Engineer: An exposed phenylalanine sits at the centre of this site, on the DNA-binding domain of a methylated-DNA-[protein]-cysteine S-methyltransferase protein from the Microgenomates group.

The target sequence is: MPHLKNPGLFEKVYKIVRTIPKGKVATYGQIAEILGTRDARKVGFALHANRDPNIPCHRVVSKEGQVAVNYAFGGGWKEQKRRLVKEGIGFKDLPRGKAGEMHVDLEKHLWTPEI

The starting minibinder, our 93-residue baseline, is: SKAKVARAVDLMMEGLAELGGSQAEELIDVFENFKGEIVEQFPTAHEFSETFVSLVSSLIDGGWDFDPSEEELKELRAIKKHFASPAFKAKLN

Folding the sequences together gives this model.
Amino acid sequence: MPHLKNPGLFEKVYKIVRTIPKGKVATYGQIAEILGTRDARKVGFALHANRDPNIPCHRVVSKEGQVAVNYAFGGGWKEQKRRLVKEGIGFKDLPRGKAGEMHVDLEKHLWTPEI
Amino acid sequence: SKAKVARAVDLMMEGLAELGGSQAEELIDVFENFKGEIVEQFPTAHEFSETFVSLVSSLIDGGWDFDPSEEELKELRAIKKHFASPAFKAKLN
Repeated sequence: MPHLKNPGLFEKVYKIVRTIPKGKVATYGQIAEILGTRDARKVGFALHANRDPNIPCHRVVSKEGQVAVNYAFGGGWKEQKRRLVKEGIGFKDLPRGKAGEMHVDLEKHLWTPEI
Repeated sequence: SKAKVARAVDLMMEGLAELGGSQAEELIDVFENFKGEIVEQFPTAHEFSETFVSLVSSLIDGGWDFDPSEEELKELRAIKKHFASPAFKAKLN
């Protein structure tokens, strides 16, 4: 039945996220584009709903490289940052400090998948 | 239970429809498209509800490549307030 639809968008998101290499990040929009959806919020929802700690949801950031204020695995944005730093990911050192410490250096770390 | 999660999704869509506005309509679309996956993913209505409130907070904070206008922020804050309220949480029991 090749036409059988499977409403497993969450699982499709998780499969893509598993392919993001250690030391790299993807954006919500990048994942949405790979899936053929234009709604990055659906990606964000699937990631926020993830309950499997082995899926590297911490490797997904905003288009500006910002980590999630409400990162789901405890500790919020600081926990996401901690995990990324352990993987060798650098963050921007912006003069304002307040927002800059939350931003991955996308020039160095943005994932460029071969699709 | 799955039945309680499914009921929570329906109650949230009803509340969103009553609040109205463009953000409520988009969130109803998400729930309509993903109700089955939500029911499978969450063990309890309470966990789903807390996750949804957290999602709305993330939208308010500009995460997930969403850049809300001031009007959209007002809508999202009203949505968050409604679904974080003790009155709404009591409906999930």

How do they meet?

Analyst: Every structure and effect on binding here is computed by a predictive model, not measured. That phenylalanine, target Phe45, meets binder helices 2 and 3 and the loop that follows. Around it lie the target's Phe10, His48 and positively charged Arg41, Lys42 and Arg51.

Engineer: How does the binder mutant Trp64Tyr+Asp65Trp fare?

Analyst: It ranks level with the baseline. In the binder's loop, Trp64 touches target Tyr28, Gly44, Phe45 and His48, while the smaller tyrosine reaches only Tyr28. Position 65 trades hydrogen bonds with the backbone of target Gly29 and Lys63 for packing against Ala40. The contacts don't explain why these losses are tolerated.

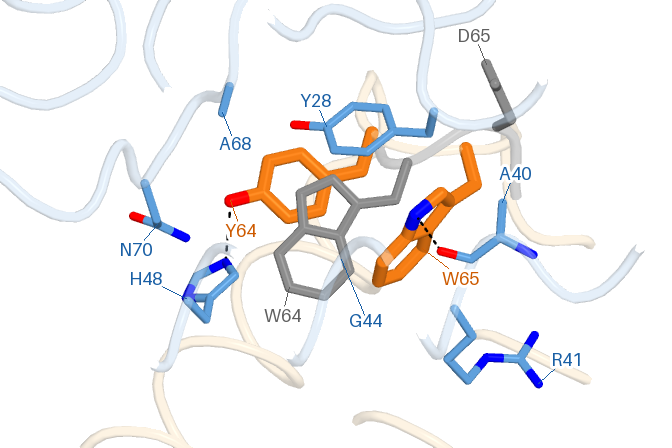
Trp64Tyr+Asp65Trp, with old side chains gray, new ones orange, and target residues including Tyr28, Ala40 and His48 blue. Throughout, dashed lines are the polar contacts of just the one model drawn; the description keeps to bonds found in a majority of the models.

Engineer: What about Glu37Thr+Leu55Phe?

Analyst: The ranking holds steady. On helix 2, threonine touches target Phe10 as glutamate does. On helix 3, Phe55 spreads beyond target Phe45 to Arg41, Gly44 and His48, but binder Asp65 loses a hydrogen bond. Broader contact need not mean a better design.

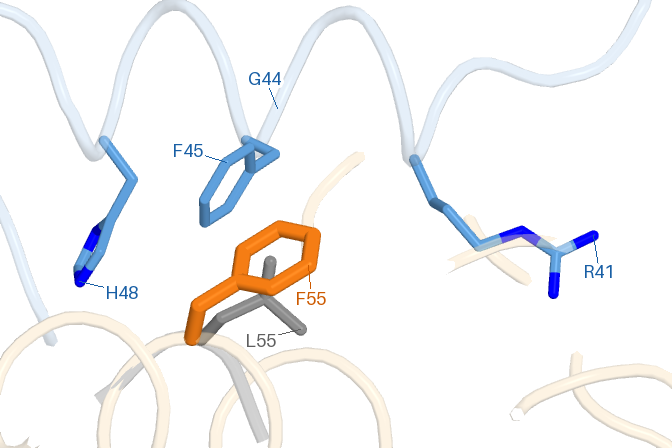
Leu55Phe beside target Arg41, Gly44, Phe45 and His48.

Engineer: And Glu47His+Leu55Lys?

Analyst: That mutant ranks lower, and its placement is uncertain. In the baseline, Glu47 on helix 3 forms a salt bridge with target Arg51, and Leu55 rests against target Phe45. Removing the acid or putting a charge in that hydrophobic contact could be responsible.

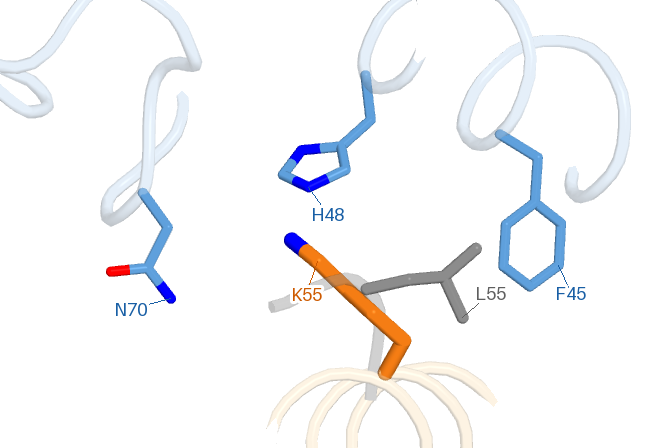
Leu55Lys with target Phe45, His48 and Asn70.

Engineer: What does Phe31Leu do alone?

Analyst: It leaves the rank about unchanged. Phe31 on helix 2 touches target Phe45, whereas leucine makes no lasting contact, so this ring appears dispensable.

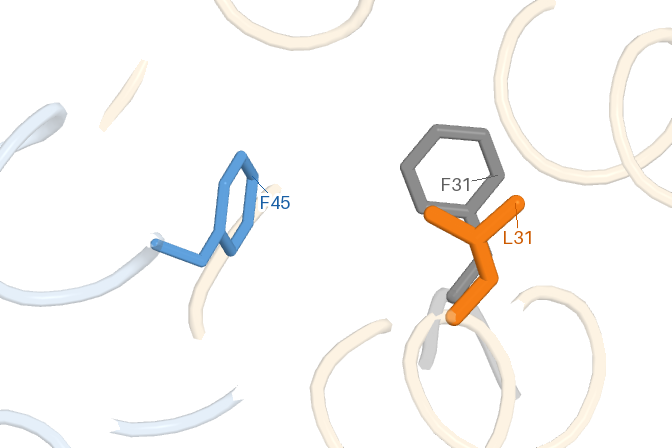
Phe31Leu near target Phe45.

Engineer: How about Thr44Ser+Ser58Ala?

Analyst: Essentially a tie. Loop position 44 has no stable contact either way. On helix 3, Ser58 only grazes target His48 and Asn70, and alanine still brushes the latter. Binder Phe34 also loses contact with target Phe10, at no evident cost.

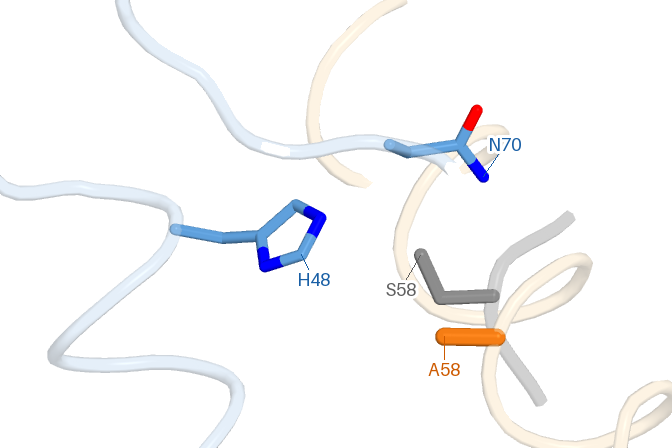
Ser58Ala with target His48 and Asn70.

Engineer: Where does Gln41Phe+Ser54Glu land?

Analyst: Lower than the baseline, with no reliable docking arrangement. Gln41 on helix 2 ordinarily hydrogen-bonds to target Tyr14 and the Ala49 backbone, which a phenylalanine side chain cannot do. Ser54 on helix 3 bonds to target His48, where glutamate may be too long. Either replacement could be at fault.

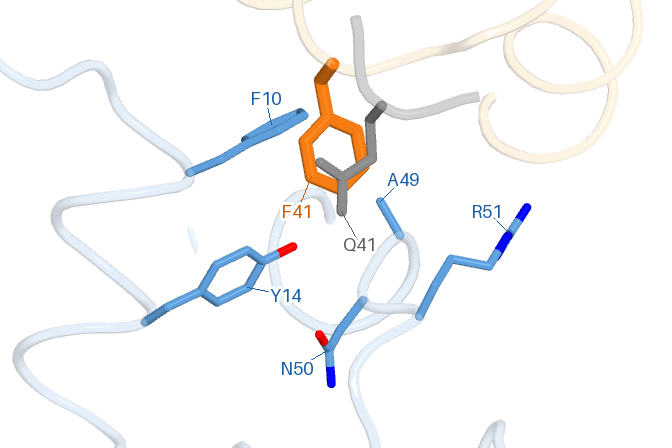
Gln41Phe among target Phe10, Tyr14, Ala49 and Arg51.

Engineer: And Gln41Asp+Thr51His?

Analyst: This also ranks lower and cannot be placed with confidence. Aspartate may be too short for glutamine's hydrogen bonds, while histidine may crowd the spot where Thr51, on helix 3, meets target His48. Their effects can't be separated.

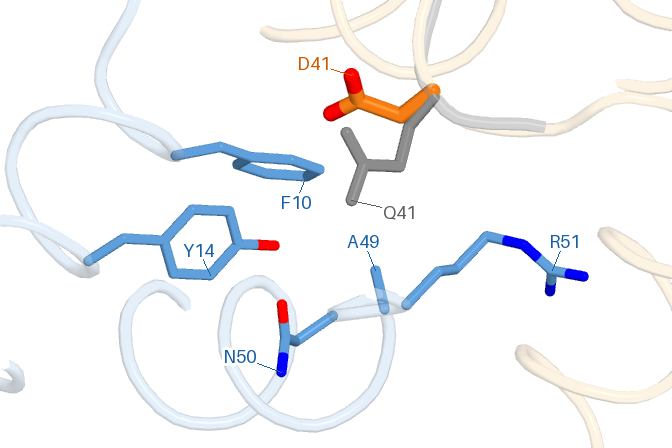
Gln41Asp, laid onto the baseline's pose, near target Tyr14, Ala49 and Arg51.

Engineer: What happens with Leu59Lys+Phe66Trp?

Analyst: It ranks lower, without a trustworthy pose. Leu59 on helix 3 and Phe66 in the loop both lie against target Arg41 in the baseline. Lysine might repel that arginine, or tryptophan might be too bulky.

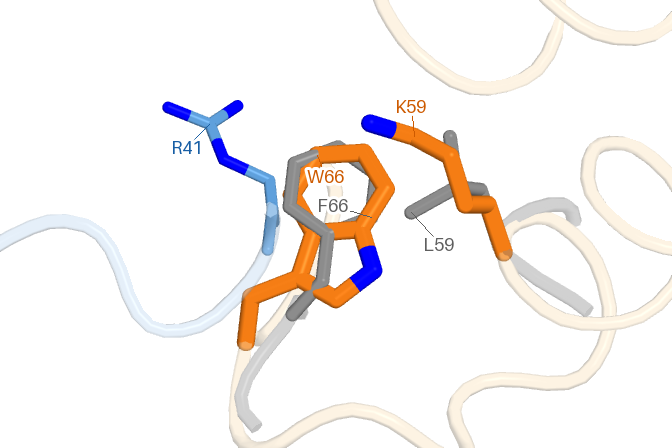
Leu59Lys+Phe66Trp around target Arg41.

Engineer: How does Asn33Ser+Ser54His compare?

Analyst: About equal. Position 33 on helix 2 has no steady partner in either form. His54 only skims target His48, giving up serine's hydrogen bond, so that bond seems unnecessary here.

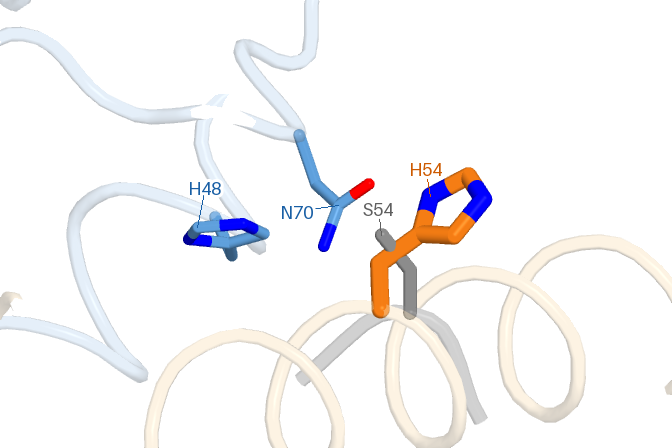
Ser54His beside target His48 and Asn70.

Engineer: And Phe31Met+Glu47Asp?

Analyst: No real movement, so the starting design remains the baseline. Met31 lets go of target Phe45, which binder Phe48 now touches. Asp47 keeps the salt bridge to target Arg51, suggesting that either acid serves.

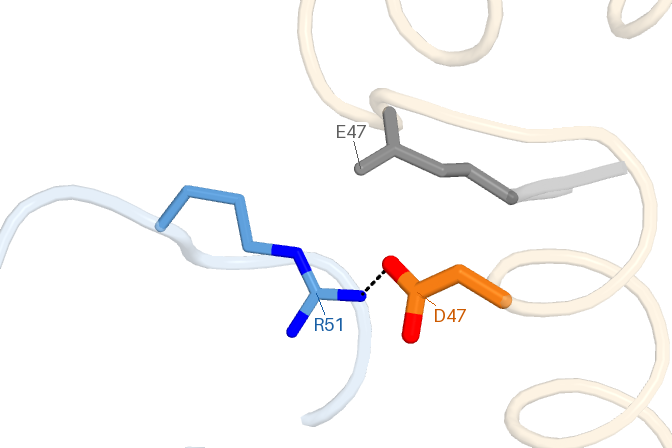
Glu47Asp with target Arg51.

Engineer: What about Glu26Phe?

Analyst: It ranks far higher and becomes the baseline. Glu26 on helix 2 forms a salt bridge with target Arg41, whereas phenylalanine lies against both Arg41 and Lys42. Those side chains have long hydrocarbon stems, and covering them plausibly outweighs an exposed charge pair. Elsewhere, binder Ile38 gains contact with target Phe10, binder Phe42 with target Arg51, and binder Glu37 bonds to the target's Glu11 backbone. Binder Gln41 loses its bond to target Ala49.

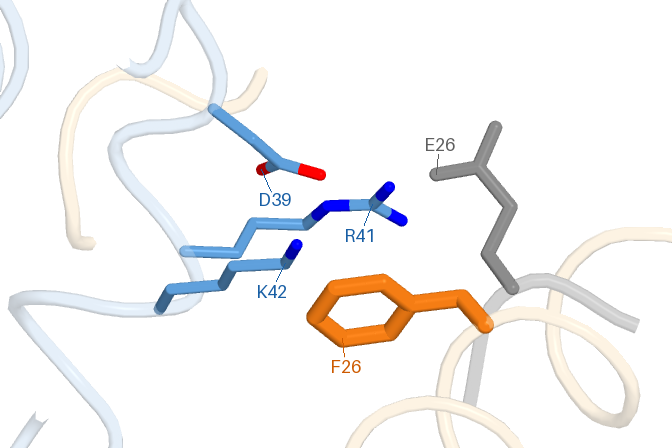
Glu26Phe beside target Asp39, Arg41 and Lys42.

Engineer: What does Glu40Lys do on that baseline?

Analyst: The rank barely shifts. Neither residue at this helix 2 position holds on to the target, which may explain why reversing the charge is tolerated. A salt bridge from binder Asp67 to target Lys63 disappears without apparent penalty.

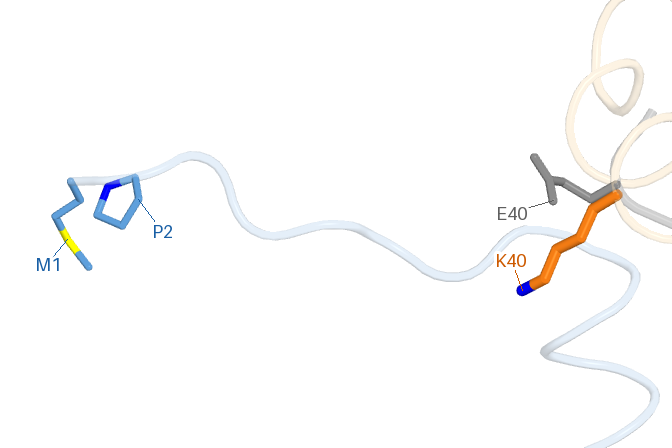
Glu40Lys with target Met1 and Pro2.

Engineer: And Leu55Ile+Gly63Asp?

Analyst: This pair ranks higher, and both are carried forward. Ile55 keeps target Phe45 and adds His48. In the loop, Gly63 has no stable contact, but aspartate nestles against target Ala68 and Val69 and hydrogen-bonds to the backbone of Val69 and Asn70. Binder Leu27 also reaches target Phe45 as binder Ile38 leaves it. An anchored loop, snugger helix packing or both could account for the gain.

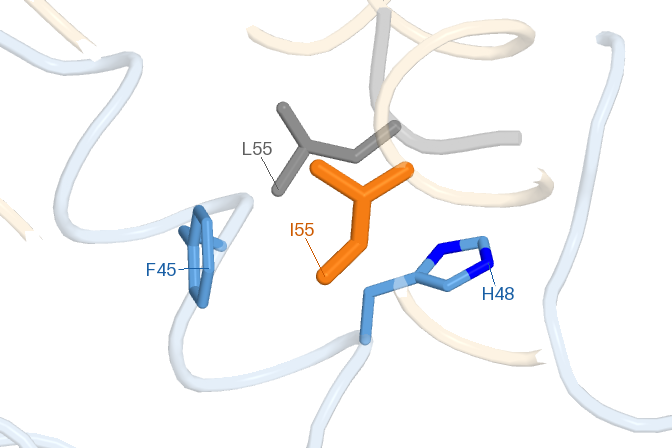
Leu55Ile next to target Phe45 and His48.

Engineer: How does Phe66Leu fare?

Analyst: It ranks lower. Leucine still touches target Arg41, but a flat ring may suit arginine better. Hydrogen bonds to target Asn70 also shift from binder Ser54 and Ser58 to Asp61 and Asp63, so the cost may be indirect.

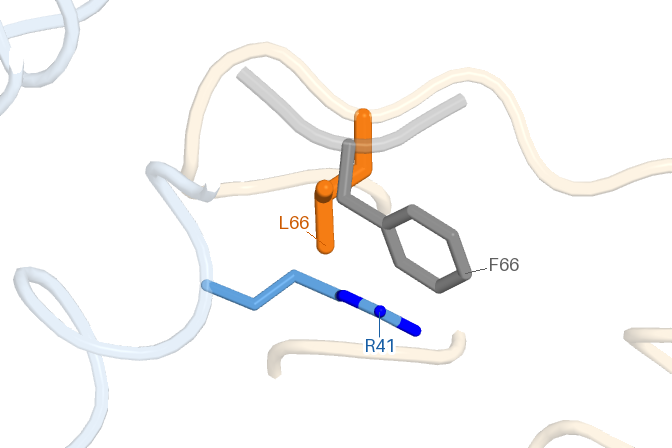
Phe66Leu beside target Arg41.

Engineer: What about Phe31Tyr+Asp63Met?

Analyst: That one ranks far lower. Tyr31 still meets target Phe45, while Met63 retains only target Ala68 and loses aspartate's backbone hydrogen bonds. The salt bridge from binder Asp29 to target Lys42 goes too. Losing the loop's anchor is a plausible cause, though tyrosine's added hydroxyl may contribute.

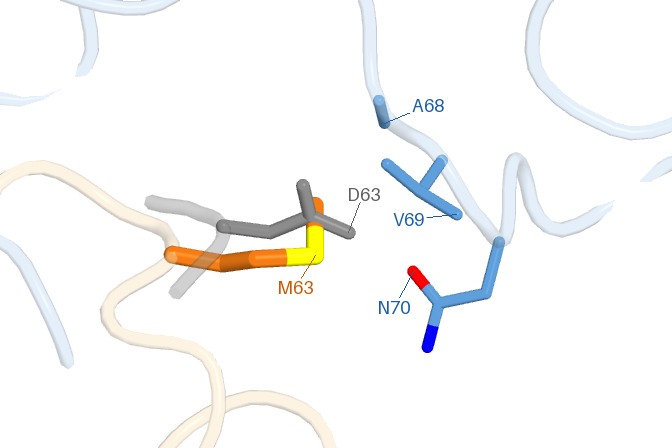
Asp63Met with target Ala68, Val69 and Asn70.

Engineer: And Phe31Leu+Phe34Ser?

Analyst: Higher, making it the new baseline. Leu31 only brushes target Phe45. Also on helix 2, Phe34 touches target Leu9 and Phe10, while serine keeps just Phe10. Binder Phe26 adds contact with target Asp39. Smaller side chains may let the helix settle, but the contacts don't clearly explain the gain. Phe31Leu alone is neutral on the starting design, a different background, so Ser34 can't take sole credit.

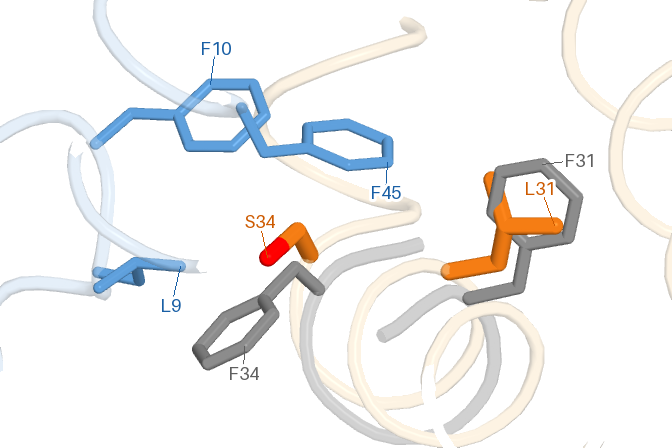
Phe31Leu+Phe34Ser near target Leu9, Phe10 and Phe45.

Engineer: Where does Phe26Trp rank?

Analyst: Alongside the baseline, so Phe26 stays. Tryptophan keeps target Asp39, Arg41 and Lys42, adds a hydrogen bond to Asp39 and reaches Phe45, which binder Leu27 stops touching. Either ring seems to cover this patch adequately.

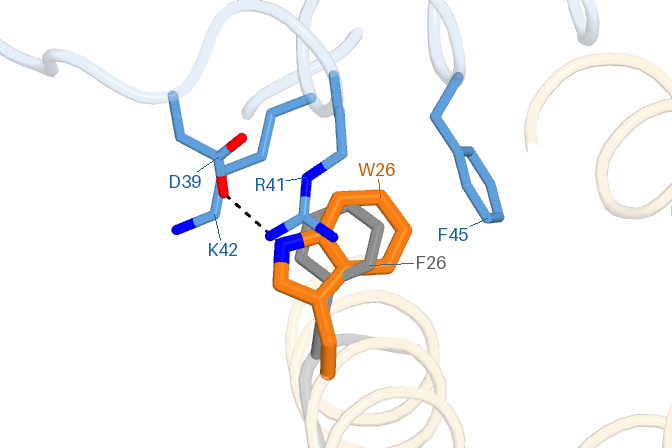
Phe26Trp among target Asp39, Arg41, Lys42 and Phe45.

Engineer: Which design is best overall?

Analyst: The one carrying Glu26Phe+Phe31Leu+Phe34Ser+Leu55Ile+Gly63Asp. It ranks far higher than the start, with a confidently predicted interface.

Its sequence is: SKAKVARAVDLMMEGLAELGGSQAEFLIDVLENSKGEIVEQFPTAHEFSETFVSIVSSLIDGDWDFDPSEEELKELRAIKKHFASPAFKAKLN

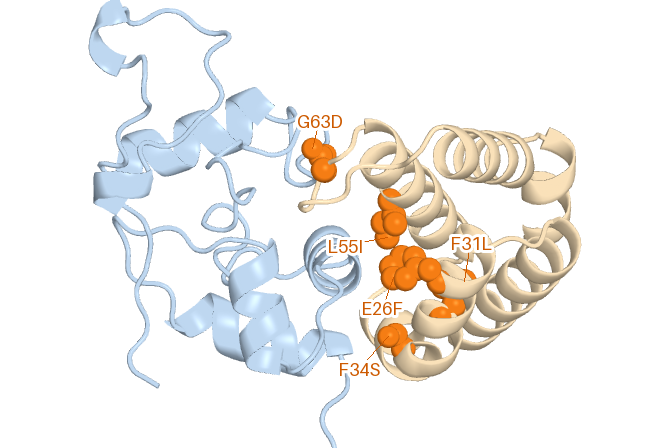
The final complex, with the target pale blue, the binder pale orange and side chains that differ from the start as orange spheres.

Engineer: So what does this target want from a binder?

Analyst: The predictions most clearly favor an aromatic ring at binder position 26, lying across target Arg41 and Lys42, and they prefer phenylalanine to leucine at binder position 66. Hydrophobic binder residues Leu27, Val30, Ile55 and Trp64 surround target Phe45. Isoleucine at 55 with a backbone-bonding aspartate at 63 is favored as a pair, as are the smaller Leu31 and Ser34. At the edges, the best design keeps binder Gln41 bonded to target Tyr14, and acids at binder positions 29 and 47 facing target Lys42 and Arg51.

The predictions argue against lysine at binder positions 55 or 59, phenylalanine or aspartate at 41, and methionine at 63, though each of those warnings comes from a paired replacement. Extra bulk that merely adds contacts brings no predicted gain in binding.